An isoleucine near the end of a helix is the landmark of this site on the Archease domain-containing protein from unclassified Candidatus Dependentiae. The binder is a 117-residue nanobody. Every structure and effect on binding described here comes from computation, not experiment.

Target sequence: MKSYYLKEHTADVRLVLQADTLQELFLVAIEGMNNFIKKDFQILKEKDFSIKQNIEISSIDSTSLLIDFLNEILTLMQINTAIFSKIDFLFLAETRLEATIYGFKTNFFDQDIKAVTYHEAQIIKDKNGLLNVTIIFDI

Starting nanobody: QVQLVESGGGLVQPGGSLRLSCAASRSLDDFKFTGWYRQAPGKERESVASHALGGRIYYADSVKGRFTISRDNAKNTVYLQMNSLKPEDTAVYYCTTVDLETNERSWGQGTQVTVSS

That isoleucine, target I79, is surrounded by binder F33, S50 and Y58. Earlier in the helix, target E72 meets binder R56 and Y58, while the target's D112 to K114 segment meets binder K32 and N103. Each trial alters the reference, meaning the best design so far, which is initially the starting nanobody.

Incorporating N103S/R105S is predicted to reduce affinity sharply. In the reference, these CDR3 residues anchor polar contacts: N103 hydrogen-bonds to target Q78, D112 and the I113 backbone, and R105 to the Q78 backbone. The variant cannot be placed reliably on the target. Serine may be too short to reach these partners, though neither substitution can be blamed alone.

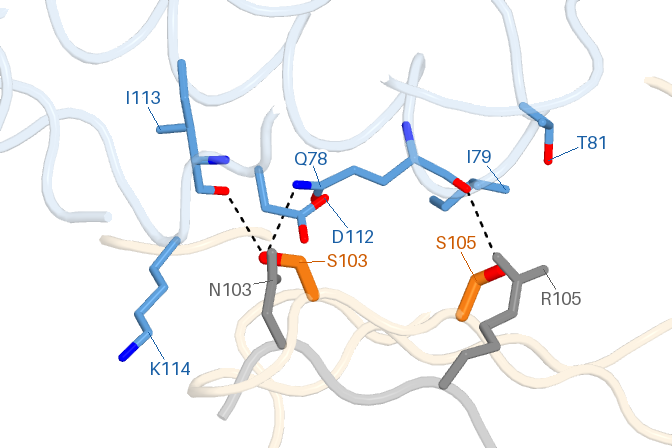
N103S/R105S near target Q78, I79, T81 and D112 to K114, with old side chains in gray, new ones in orange and target residues in blue. These views use one predicted model apiece and draw its polar contacts as dashes; a bond that most other predictions lack is treated as absent in the text.

Our calculations indicate that D29S is roughly neutral toward complex formation. Neither aspartate nor serine at this CDR1 position keeps a contact with the target, which suggests that the charge matters little here. The reference retains D29.

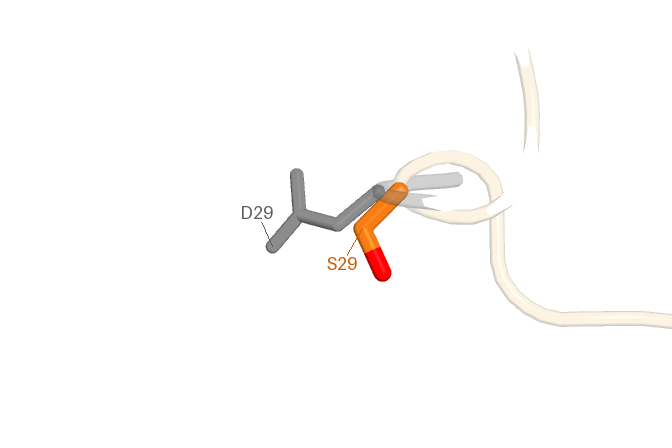
D29S, with no target residue near enough to draw.

Given R56H, the variant is expected to fall far short of the reference in binding the target. R56 in CDR2 lies against target E72 and forms a salt bridge with it, whereas histidine offers only a hydrogen bond. A shorter, mostly uncharged side chain is probably a poor replacement opposite this carboxylate.

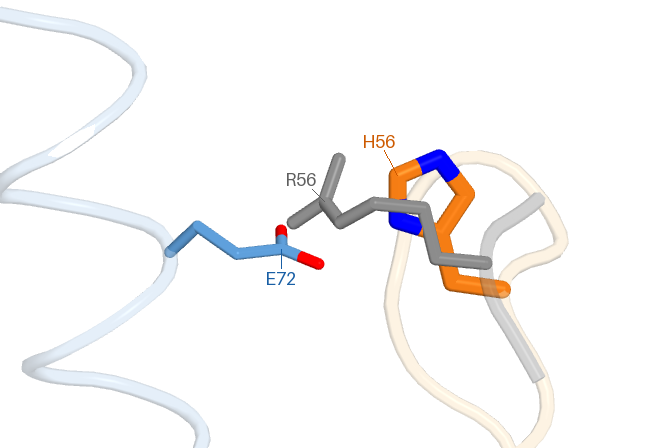
R56H beside target E72.

Incorporating F33G/Y58N causes a large drop in predicted affinity. Binder F33 in CDR1 rests on target Q78 and I79, while Y58 in CDR2 covers target Q53, L76 and I79 and hydrogen-bonds to E72. With both rings gone, no dependable binding mode emerges. The pair likely strips away much of the nonpolar cover for I79, but the individual effects are not separated.

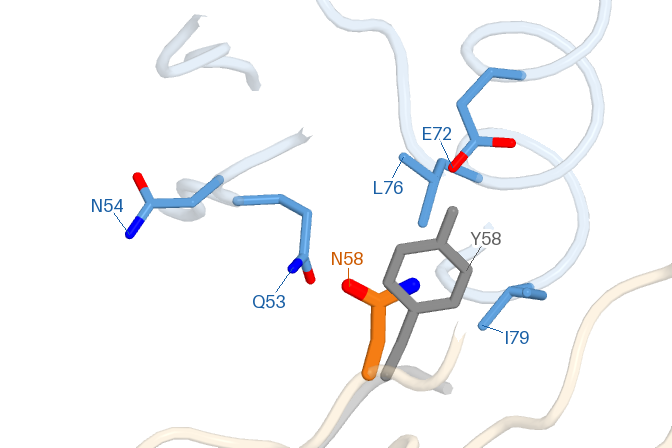
Y58N, with the variant laid onto the reference pose, near target Q53, E72, L76 and I79.

By our calculations, R56Y strongly disfavors complex formation. Tyrosine cannot reproduce the salt bridge to target E72, and the variant's position is too uncertain to assign new contacts. Together with the histidine result, this suggests that binder position 56 needs the charge and reach of arginine, beyond an ability to hydrogen-bond.

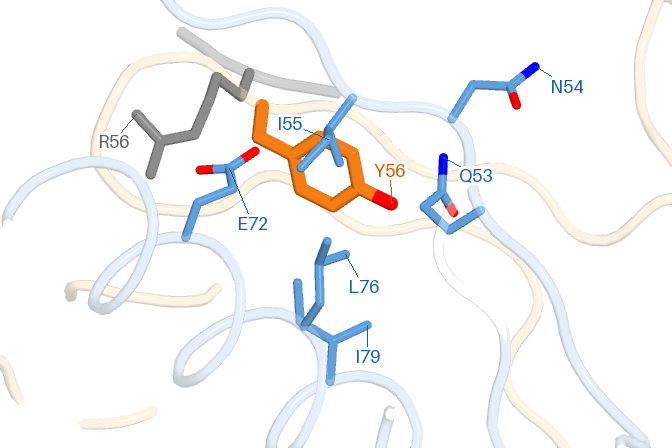
R56Y, overlaid on the reference pose, near target Q53 to I55, E72, L76 and I79.

With A52L, the variant is expected to bind less well than the reference. Alanine in CDR2 only grazes target T75, while leucine presses against T75 and I79, and the nanobody shifts. Binder K32 gains a salt bridge to target D112, and binder L53 meets D112 and K114. However, K32 loses its hydrogen bonds to target Q78 and the K114 backbone, as does framework Y37 its bond to target T81. The extra bulk seems to force a less favorable fit.

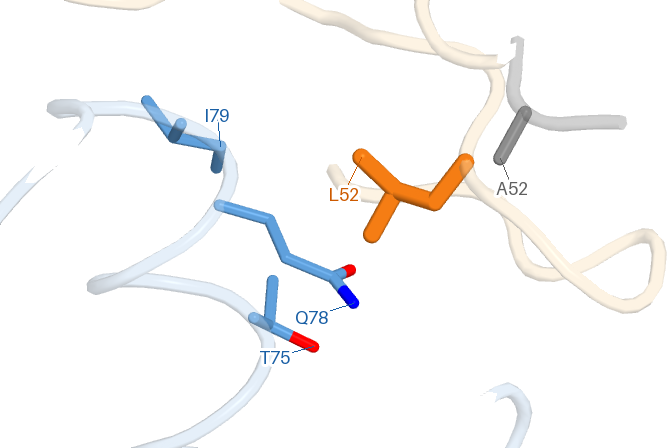
A52L near target T75, Q78 and I79, with the old binder laid onto the new pose.

Incorporating L53R leaves predicted affinity about the same. In the reference pose, this CDR2 leucine has no lasting partner on the target, and arginine finds none either. The added charge apparently has nothing to pair with, and L53 stays.

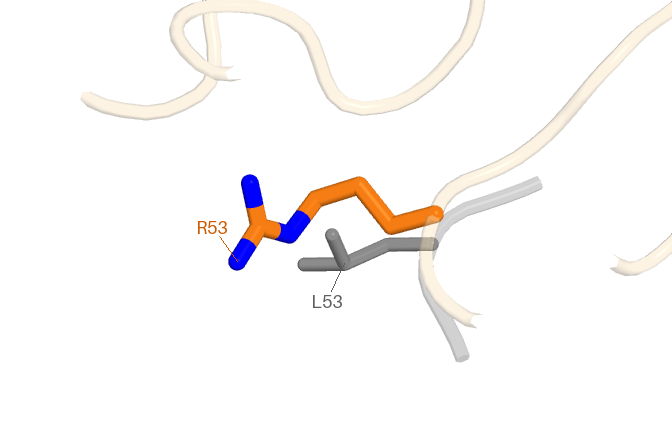
L53R, with no target residue within drawing distance.

Our calculations indicate that F33R heavily disfavors the complex. The phenyl ring that lies on target Q78 and I79 gives way to a flexible, charged side chain, and no trustworthy placement results. Burying a charge against isoleucine is probably costly. This single substitution shows that binder position 33 is sensitive even with Y58 intact.

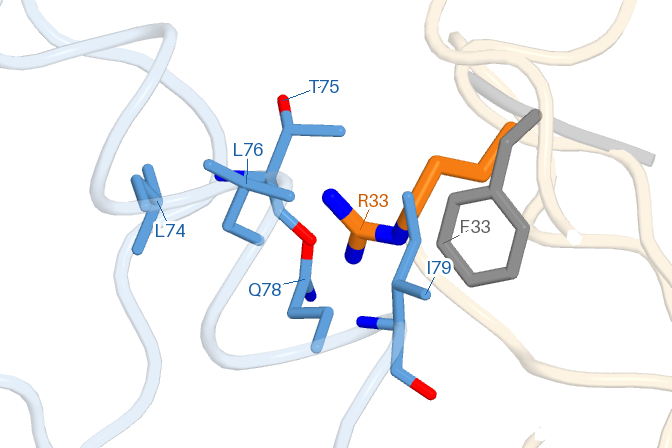
F33R, superimposed on the reference pose, near target L74 to L76, Q78 and I79.

Given V98F/L100R, the variant is expected to surpass the reference in binding. In CDR3, V98 only brushes target Q78, whereas F98 packs against it. R100 just reaches target K114, where leucine has no stable contact. Elsewhere, binder K32 settles against target T75 and binder R105 adds a hydrogen bond to the I79 backbone. Binder Y37 loses its bond to T81, and N103 gives up its contacts with Q78 and K114. Better cover of Q78 is a plausible reason for the gain, but the credit belongs to the pair, and both enter the reference.

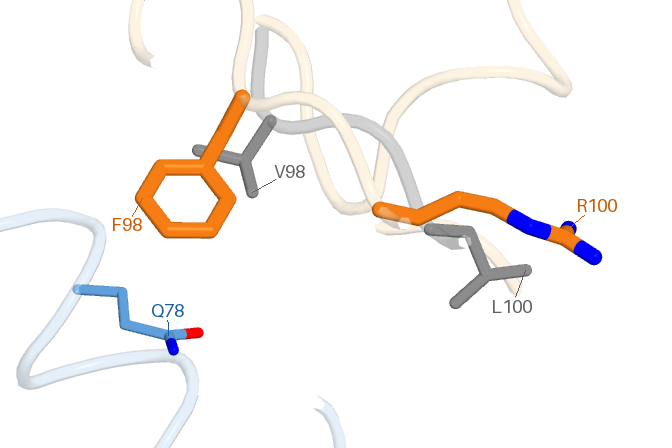
V98F/L100R with target Q78.

Incorporating Y58E/N103F is predicted to weaken binding severely. Binder Y58 now lies along target E72, L76 and I79 and hydrogen-bonds to E72, while N103 touches target D112 and bonds to the I113 backbone. The variant has no well-defined docking position. Glutamate may repel E72, and a phenyl ring cannot supply the asparagine's hydrogen bond, so either change could be responsible.

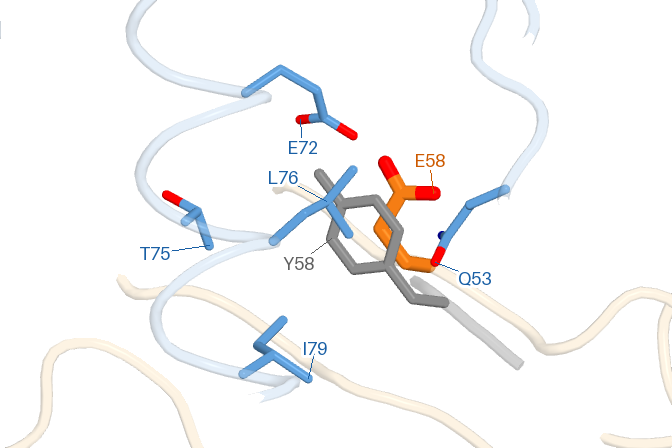
Y58E near target Q53, E72, T75, L76 and I79.

In our calculations, F98L/R100L disfavors complex formation. L98 still sits against target Q78, but the restored L100 loses the faint contact with target K114. Binder N103 regains its packing on K114, while binder R56 loses its packing on E72 and R105 its bond to the I79 backbone. The loss may come from the smaller side chain at 98, the missing arginine at 100, or both.

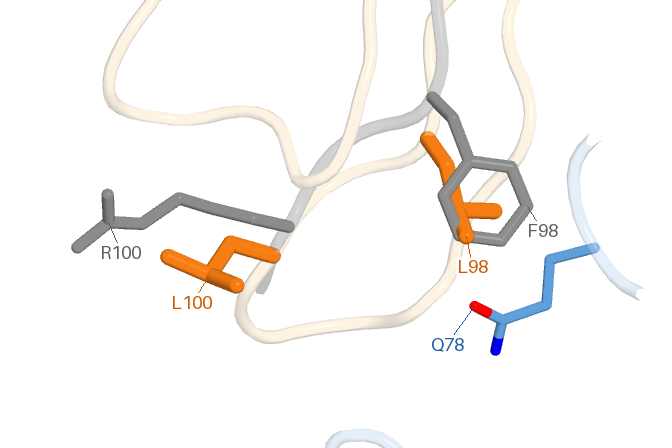
F98L/R100L with target Q78.

Given R105W, the variant is expected to bind far more weakly than the reference. Arginine hydrogen-bonds to the backbone of target Q78 and I79, whereas tryptophan merely leans on I79. Contact with target T75 also passes from binder K32 to Y58. Carbonyls at the end of a helix often lack partners, so a positively charged donor probably suits this spot better than a broad ring.

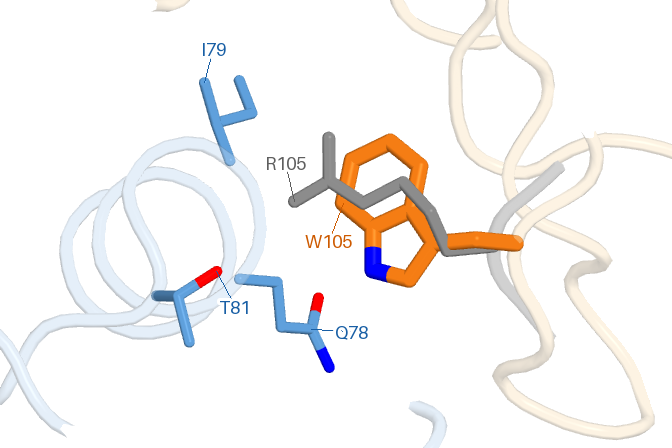
R105W near target Q78, I79 and T81.

Incorporating Y58H lowers predicted affinity. Histidine keeps the hydrogen bond to target E72 and the contacts with L76 and I79, but no longer packs against E72. The smaller, more polar ring appears to do only part of the tyrosine's job along the helix.

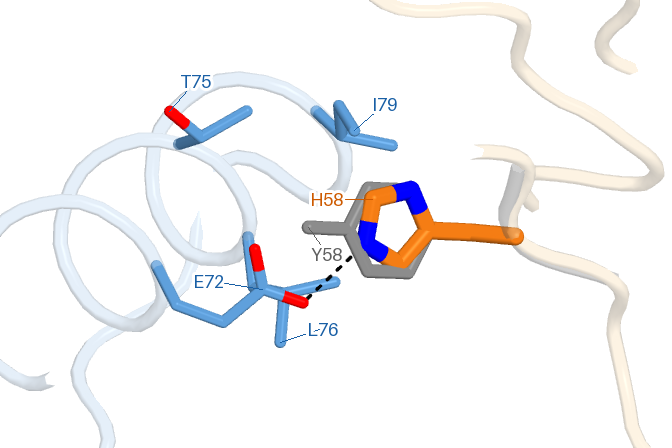
Y58H beside target E72, T75, L76 and I79.

Our calculations indicate that I57T favors complex formation. Neither residue at this CDR2 position holds a contact with the target, so direct contacts do not explain the gain. Neighboring Y58 extends its packing to target T75, and E101 in CDR3 forms a salt bridge with target K114, possibly through a subtle adjustment of the binder. T57 joins the reference.

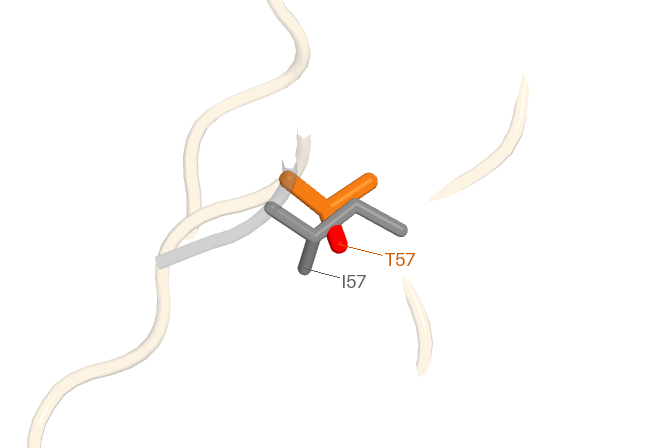
I57T, with no target residue close enough to show.

Given R105K, the variant is expected to outperform the reference in binding. Lysine preserves the hydrogen bonds to the backbone of target Q78 and I79 and also bonds to target T81. Unlike tryptophan, it remains a charged donor, and its compact ammonium group may fit among these oxygens better than the flat guanidinium of arginine. K105 is carried forward.

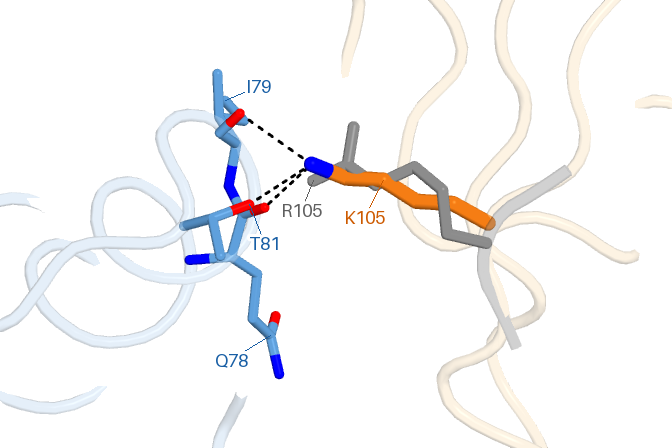
R105K near target Q78, I79 and T81.

The best design overall carries I57T/V98F/L100R/R105K. It is predicted to bind far better than the starting nanobody, and its interface is modelled with confidence.

Final nanobody: QVQLVESGGGLVQPGGSLRLSCAASRSLDDFKFTGWYRQAPGKERESVASHALGGRTYYADSVKGRFTISRDNAKNTVYLQMNSLKPEDTAVYYCTTFDRETNEKSWGQGTQVTVSS

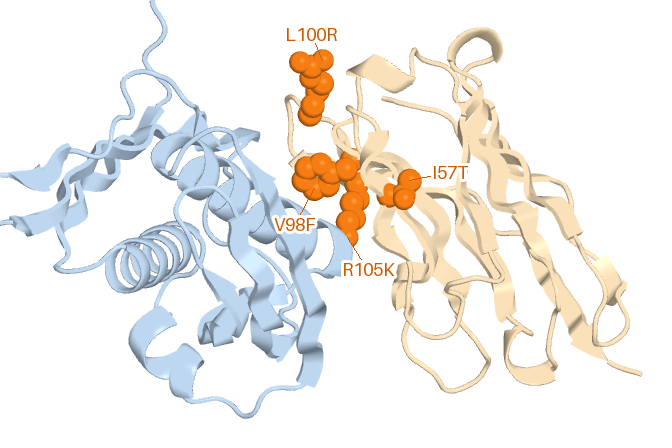
The whole final complex, with the target in pale blue, the binder in pale orange and side chains that differ from the start as orange spheres.

The predictions favor a binder that covers the target helix with aromatic rings and holds it on either side with positive charges. Binder F33 covers target Q78 and I79, Y58 spans E72, T75, L76 and I79, and F98, favored together with R100, rests on Q78. Position 56 calls for arginine opposite target E72, and position 105 for a charged donor at the helix end, preferably lysine. Binder K32, E101 and N103 supply polar contacts to the D112 to K114 segment, although none is tested alone. Position 52 does better with alanine than leucine, threonine at 57 seems to help indirectly, and positions 29 and 53 tolerate the substitutions tried. The predictions argue against removing or shrinking the rings around I79, putting charges in their place, neutralizing position 56, or trading the hydrogen bonds at 105 for bulk.